Variants of a minibinder against XisI

The target was the XisI protein from Saprospirales.

Target sequence: MDTLKKYQDAVVDLMEHYAATPFSNSPTVEKQVIADRERNRFQVIGFGWENEDKLVHSTFLHFEIKNGKVWVQQNWTEIPVATELMNRGVAKTDIVLGFVPEYARQDTEYAVA

Starting binder sequence: HKEKEKVLAFVEKRDDGNRQLHLIAKGKVINQTGTEEKVKEILRELKKNPDIELVIFADEPFEV

Predicted structure:
Amino acid sequence: MDTLKKYQDAVVDLMEHYAATPFSNSPTVEKQVIADRERNRFQVIGFGWENEDKLVHSTFLHFEIKNGKVWVQQNWTEIPVATELMNRGVAKTDIVLGFVPEYARQDTEYAVA
Amino acid sequence: HKEKEKVLAFVEKRDDGNRQLHLIAKGKVINQTGTEEKVKEILRELKKNPDIELVIFADEPFEV
Repeated sequence: MDTLKKYQDAVVDLMEHYAATPFSNSPTVEKQVIADRERNRFQVIGFGWENEDKLVHSTFLHFEIKNGKVWVQQNWTEIPVATELMNRGVAKTDIVLGFVPEYARQDTEYAVA
Repeated sequence: HKEKEKVLAFVEKRDDGNRQLHLIAKGKVINQTGTEEKVKEILRELKKNPDIELVIFADEPFEV
């Protein structure tokens, strides 16, 4: 199996798993999976009216694939996404915690870049 | 007597006013969403532990 396709499938599967469960307190806010496999940019956004006065429009998950590695750019969920990616076949050495400043990534025990 | 465990804490302010907390230790990442007060309580408890060296990073000034 092509490693790029394997990693894309892992990211999309994780995002679809997350999106399958509605927001507990705001079920009218939709979780939308946005996957661009050609540019390797992946997001789950929350979008919708929570009530008559409040529109929610926020990114909850953001992944990219760069040079054969999965970058976790944002995780505004309680999902342990690094563990979940490894469970889906992404090597630990191919995961970058992109929300961590580069100078601190060596202390995470994930890839620096 | 024994070396402290290094724990990195990354705190982000969300657009809904809540905080996202990422705790990173020995290759494990724990993610929590909560109020500023909930996040501060978690970090204060970690600071009390003499076996932990806590290093806090935040996207804006964040006092614990």

Every structure and binding outcome described here was computed rather than measured.

Carrying threonine 33 to isoleucine, in its third strand, the binder was predicted to bind better than the starting design. Thr33 had made a backbone hydrogen bond to target Glu78, whereas Ile33 lay against both Thr77 and Glu78 in that target loop. The larger, nonpolar side chain probably covered the loop more fully. Binder Lys6 also settled against target Asp107. This variant became the working design.

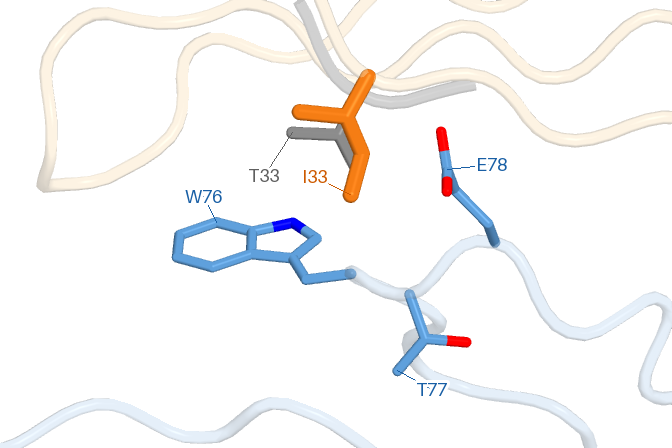
Threonine 33 to isoleucine, with the old side chain in gray, the new one in orange, and target Trp76, Thr77 and Glu78 in blue. The close-ups each come from a single predicted structure, whose polar contacts are dashed; the text goes by what most predictions agree on, which may be fewer bonds.

Applied to the working design, glycine 27 to valine was predicted to be highly detrimental to binding. Gly27 sat in a binder loop, its backbone hydrogen-bonded to target Tyr110. With valine there, the binder could not be placed reliably on the target. The loop may need a backbone shape or a close approach that glycine allows and a branched side chain does not. Gly27 was kept.

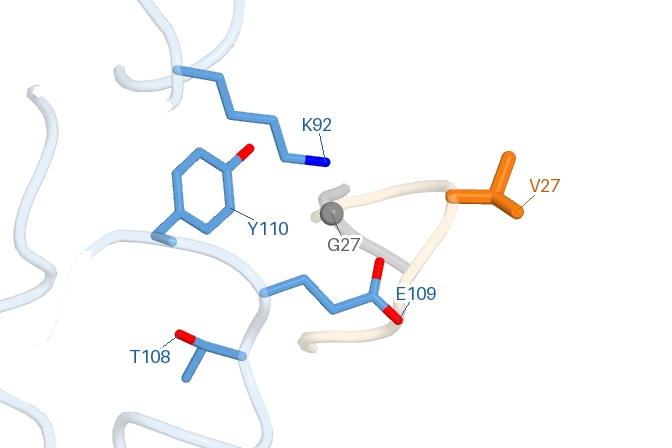
Glycine 27 to valine, laid onto the earlier design's pose beside target Lys92, Thr108, Glu109 and Tyr110.

With glutamate 12 to leucine in place, the binder appeared in the prediction to underperform the working design. Glu12, in the first strand, had formed a hydrogen bond with target Trp76, while Leu12 found no consistent partner. Binder His22 gained a hydrogen bond to the backbone of target Asn75, but this apparently did not make up for removing the polar group beside Trp76. The mutation was dropped.

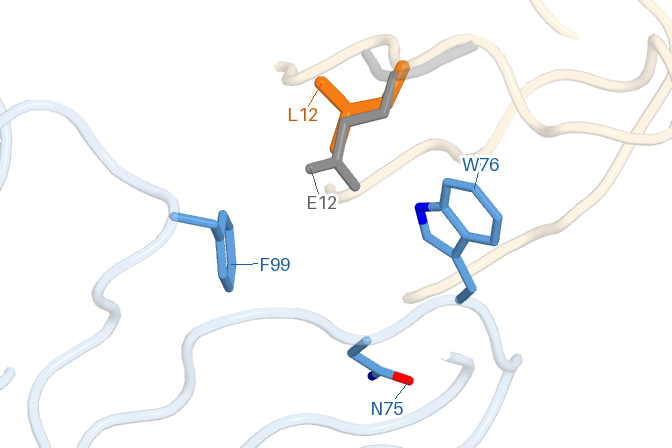
Glutamate 12 to leucine, shown with target Asn75, Trp76 and Phe99.

Carrying arginine 14 to valine, also in the first strand, the binder was predicted to bind far worse than the working design. Arg14 had rested against target Trp76 and hydrogen-bonded to its backbone. Valine has neither the reach nor a side-chain donor for that role, which may explain why the variant had no dependable bound arrangement. Arg14 stayed.

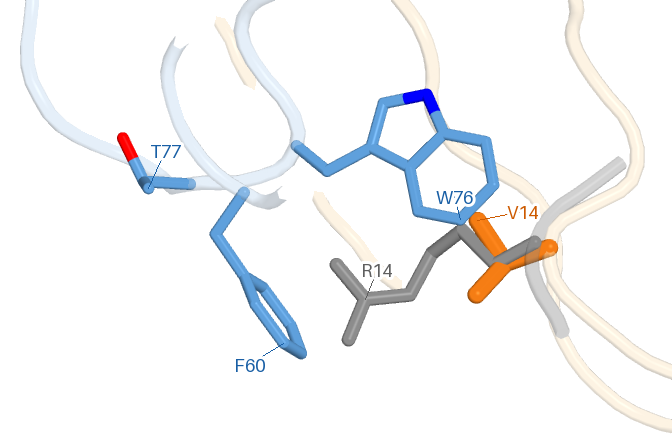
Arginine 14 to valine, shown with target Phe60, Trp76 and Thr77.

Applied to the third strand, valine 29 to alanine was predicted to be neutral for binding. In the working design, Val29 only grazed target Pro80, Ala82, Leu97 and Tyr110, and Ala29 still brushed Pro80 and Tyr110. Elsewhere, binder Phe57 gained contact with target Pro101. The valine's light contacts seemed to be worth little, and with no advantage to alanine, the working design was left unchanged.

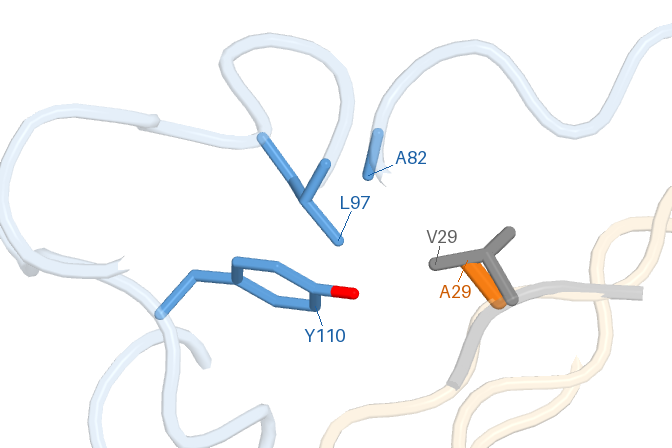
Valine 29 to alanine, shown with target Ala82, Leu97 and Tyr110.

With lysine 28 to threonine in place, the modelled binder appeared to match the working design. Lys28, in the third strand, had only skimmed target Tyr110, and Thr28 made no lasting contact with the target. Binder Phe57 again came up against target Pro101. The lysine probably contributed little to the interface, and the mutation was not carried forward.

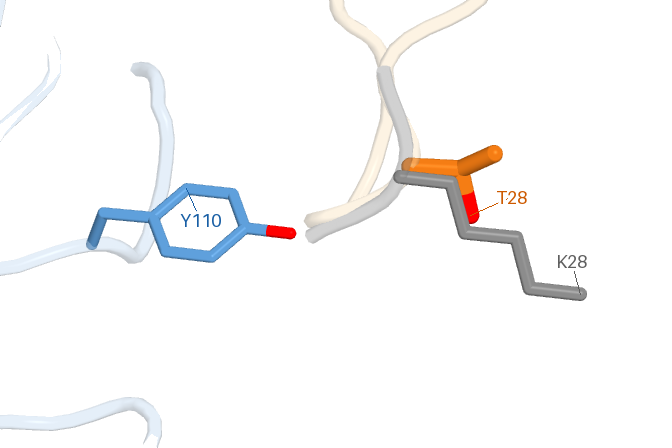
Lysine 28 to threonine, shown with target Tyr110.

Carrying glutamine 20 to tryptophan, in the second strand, the binder was computed to bind worse than the working design. Gln20 had fitted against target Asn75 and Trp76 while hydrogen-bonding to the backbone of Thr77. Trp20 lay along Trp76, Thr77 and Glu78 without that bond. Binder Arg14 also lost its bond to the target Trp76 backbone, and binder Asn31 lost its bond to target Asn75 and its contact with Glu78. A new backbone bond from binder Gly27 to target Glu109 did not compensate. The bulky ring seemed to disturb a group of polar contacts, and Gln20 was retained.

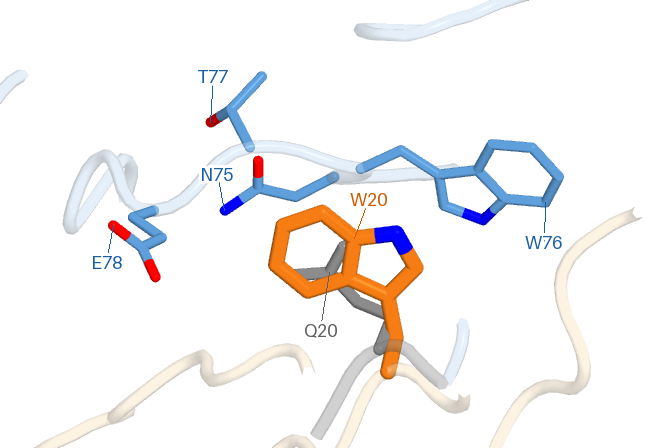
Glutamine 20 to tryptophan, shown with target Asn75, Trp76, Thr77 and Glu78.

Applied to the third strand, asparagine 31 to proline was predicted to be highly beneficial for binding. Asn31 had touched target Glu78 and made hydrogen bonds to Asn75 and the backbone of Ile79. Pro31 gave up those bonds and nestled against Glu78, Ile79 and Pro80. Binder His22 gained a hydrogen bond to the target Asn75 backbone, and the backbone of binder Gly27 gained bonds to target Lys92 and Glu109, although binder Ile24 lost contact with target Phe99. Proline's compact ring may have suited the shape of this target loop while holding the binder's backbone in a favorable position. The variant, with Ile33 and Pro31, became the working design.

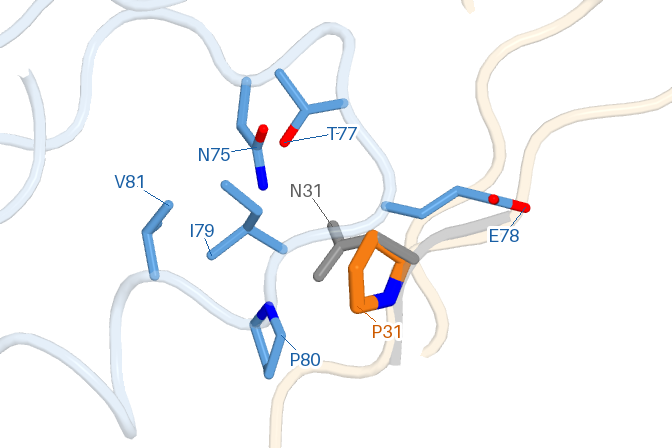
Asparagine 31 to proline, shown with target Asn75, Thr77, Glu78, Ile79, Pro80 and Val81.

With glycine 27 to valine in place on this new background, the binder was predicted to fall far short of the working design. The Gly27 backbone had by now been bonded to target Lys92, Glu109 and Tyr110. Valine once more left the binder without a trustworthy placement, suggesting that Pro31 had not eased the loop's need for glycine. The mutation was discarded.

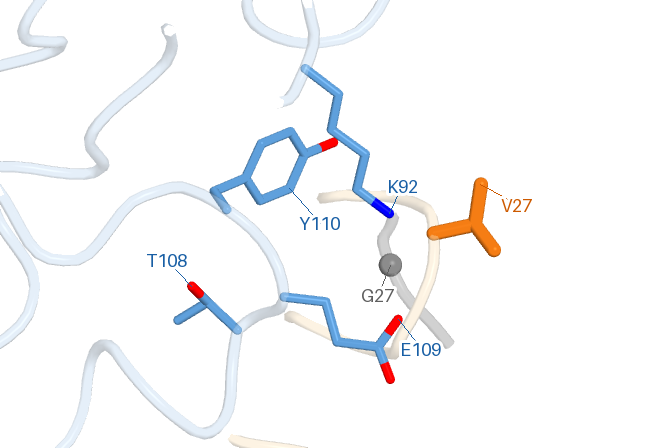
Glycine 27 to valine, shown with target Lys92, Thr108, Glu109 and Tyr110.

Carrying lysine 26 to serine, in the same loop, the binder was expected to bind much like the working design. Both Lys26 and Ser26 made only glancing contact with target Glu109. Although lysine and glutamate carry opposite charges, any attraction between them appeared to matter little here. Lys26 remained.

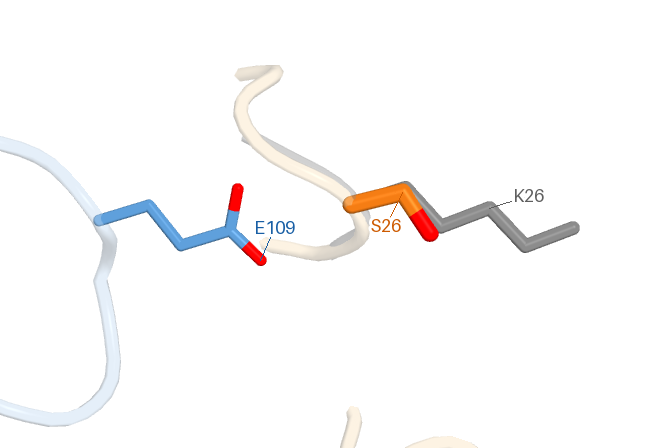
Lysine 26 to serine, shown with target Glu109.

Applied to the second strand, histidine 22 to asparagine was predicted to be detrimental to binding. His22 had pressed against target Asn75 and Phe99 and hydrogen-bonded to the Asn75 backbone. Asn22 kept that bond and the Phe99 contact, but exchanged the close fit against Asn75 for a further hydrogen bond. Binder Gln20 gained a bond to the Asn75 backbone, and binder Ile24 regained Phe99. However, binder Asp15 lost contact with target Trp76, and binder Gly27 lost its bonds to target Lys92 and Glu109. The histidine ring may have helped seat the binder in a way that extra local hydrogen bonds could not replace. His22 was kept.

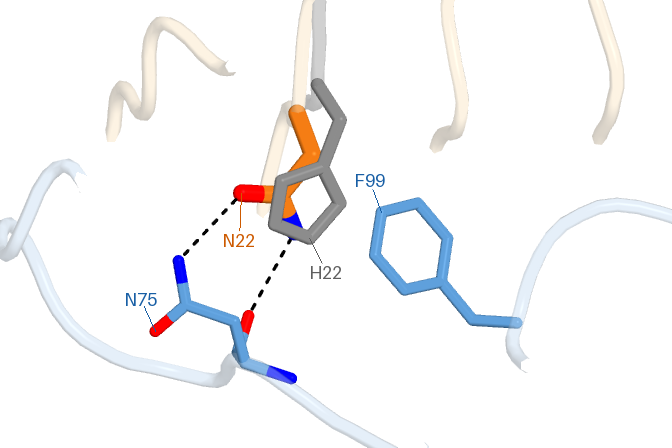
Histidine 22 to asparagine, shown with target Asn75 and Phe99.

With glutamate 12 to glutamine in place, the binder appeared to equal the working design in predicted binding. Gln12 preserved the hydrogen bond to target Trp76, and binder Ile24 picked up contact with target Phe99. Taken with the leucine variant, this suggested that position 12 needed a hydrogen-bonding group but not a negative charge. The working design retained Glu12.

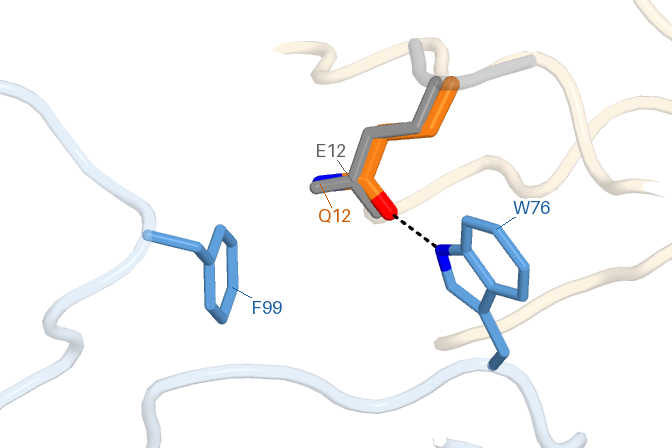
Glutamate 12 to glutamine, shown with target Trp76 and Phe99.

Carrying glutamine 20 to phenylalanine, the binder was predicted to bind far worse than the working design. Phe20 lay against target Asn75, Trp76 and Thr77, but its ring could not reproduce glutamine's hydrogen bond to the Thr77 backbone. Binder Pro31 lost contact with target Ile79, binder Ile33 parted from target Thr77, and binder Gly27 lost its bond to target Lys92, while binder Ile24 gained target Phe99. As with tryptophan, an aromatic ring here seemed to unsettle its neighbors as well as remove a bond. The mutation was dropped.

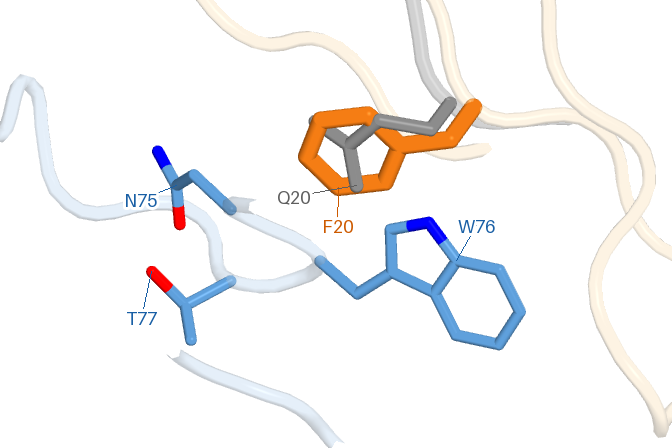
Glutamine 20 to phenylalanine, shown with target Asn75, Trp76 and Thr77.

Applied to the first strand, arginine 14 to glycine was predicted to weaken binding greatly. Arginine's close fit against target Trp76 and its bond to that residue's backbone gave way to a faint touch. The neighboring binder residue, Asp15, also lost its hydrogen bond to target Ser58 and its contact with Trp76. Together with the valine result, this implied that the long, hydrogen-donating side chain anchored this part of the interface. Arg14 stayed.

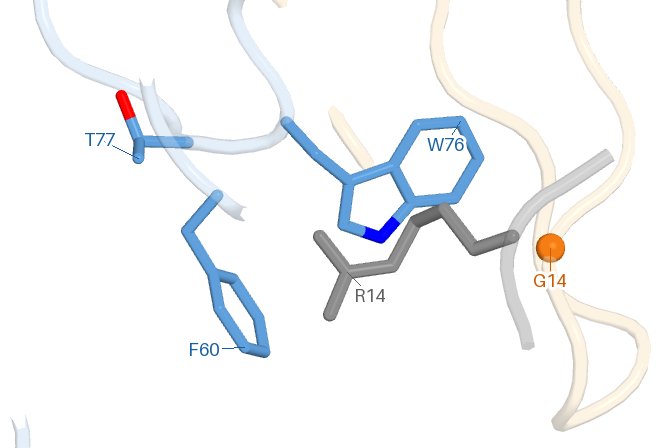
Arginine 14 to glycine, shown with target Phe60, Trp76 and Thr77.

With glutamine 32 to phenylalanine in place, the modelled binder appeared to match the working design. Old and new side chains alike only brushed target Glu78. Side chains alternate between the faces of a strand, so this one probably pointed largely away from the surface engaged by binder Pro31 and Ile33. The mutation was not adopted.

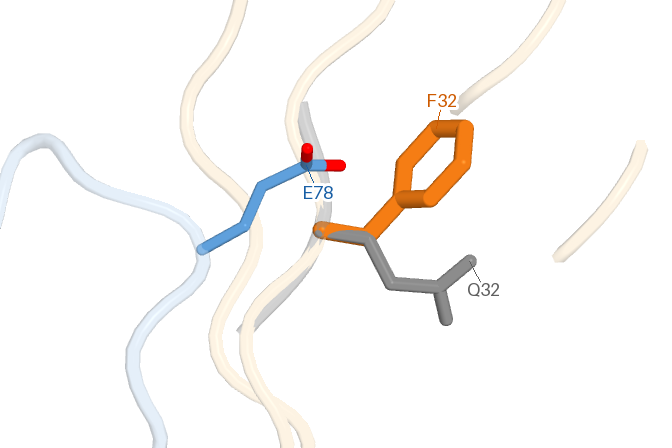
Glutamine 32 to phenylalanine, shown with target Glu78.

Carrying glycine 27 to tyrosine, the binder was computed to bind far worse than the working design. Glycine's backbone bonds to target Lys92, Glu109 and Tyr110 disappeared, and Tyr27 merely grazed Lys92 and Glu109. New contacts of binder Ile24 with target Phe99 and binder Lys26 with target Glu109 did not offset the loss. Like valine, tyrosine probably kept the loop from presenting its backbone to the target. Gly27 was retained.

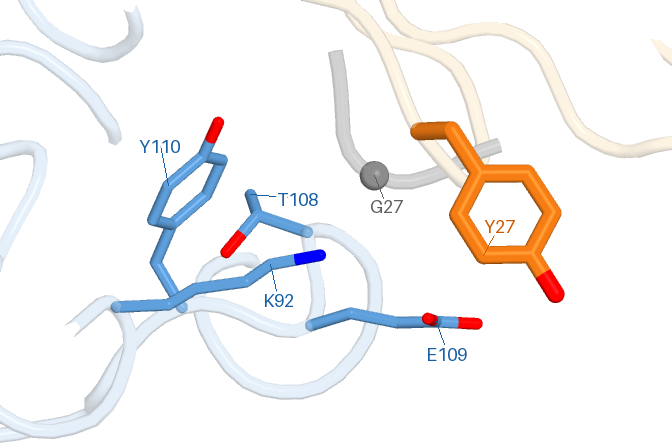
Glycine 27 to tyrosine, shown with target Lys92, Thr108, Glu109 and Tyr110.

Applied to the second strand, glutamine 20 to tyrosine was predicted to be severely detrimental to binding. Where Gln20 had engaged target Asn75, Trp76 and the Thr77 backbone, the variant gave no reliable complex from which to read contacts. The result fitted the other aromatic substitutions, suggesting that this site suited a slender, flexible amide and that a hydroxyl on a ring was no substitute. Gln20 remained.

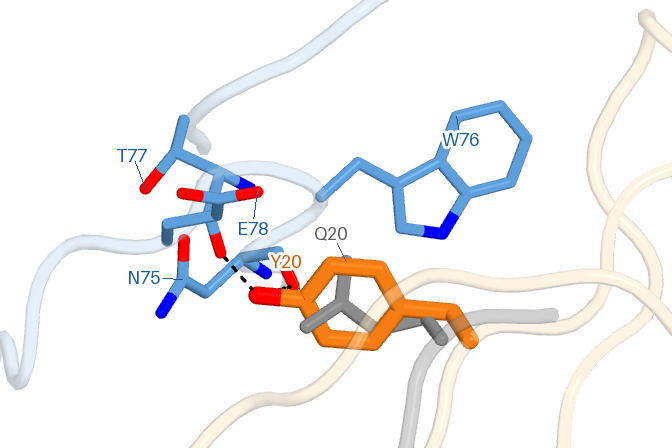
Glutamine 20 to tyrosine, shown with target Asn75, Trp76, Thr77 and Glu78.

With phenylalanine 10 to valine in place, the binder was predicted to outbind the working design. Phe10, in the first strand, had spread across target Phe99, Val100 and Pro101, whereas Val10 met only Phe99. The contacts did not explain the gain, though valine's preference for strands may have helped. The mutation was kept.

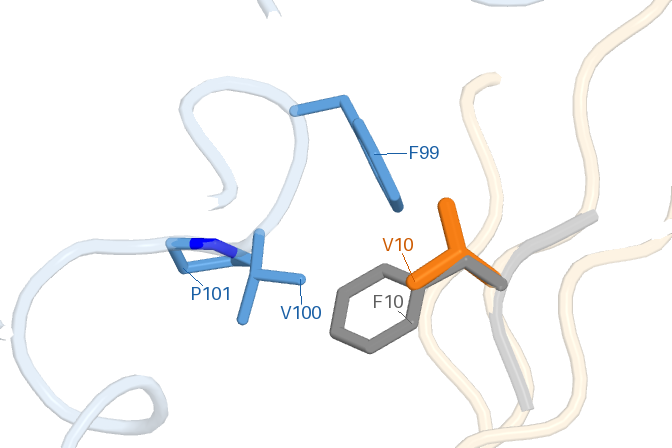
Phenylalanine 10 to valine, shown with target Phe99, Val100 and Pro101.

The best design overall combined threonine 33 to isoleucine, asparagine 31 to proline and phenylalanine 10 to valine. It was predicted to bind far better than the starting design, and its interface was modelled with confidence.

Final binder sequence: HKEKEKVLAVVEKRDDGNRQLHLIAKGKVIPQIGTEEKVKEILRELKKNPDIELVIFADEPFEV

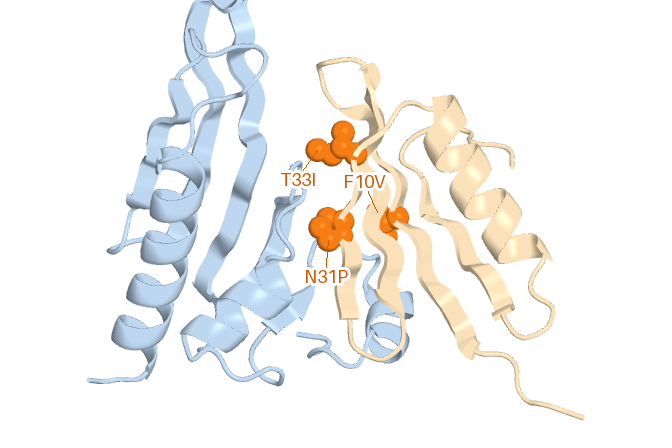
The whole final complex, with the target in pale blue, the binder in pale orange and the side chains that differ from the start as orange spheres.

The predictions favored a binder that met the target stretch from Asn75 to Pro80 with both polar and compact nonpolar side chains. The polar set on the binder was arginine at 14 and a hydrogen-bonding glutamate or glutamine at 12 for target Trp76, glutamine at 20 for the target Thr77 backbone, and histidine at 22 against target Asn75 and Phe99. The nonpolar set was proline at 31 and isoleucine at 33, along target Thr77 to Pro80. Elsewhere, the predictions favored glycine at binder position 27, its backbone bonding to target Lys92 and Tyr110, and valine over phenylalanine at 10, beside target Phe99. Binder positions 26, 28, 29 and 32 tolerated the substitutions tried, without benefit. The changes to avoid, by these predictions, were aromatic rings at 20, branched or bulky side chains at 27, short residues at 14, leucine at 12 and asparagine at 22.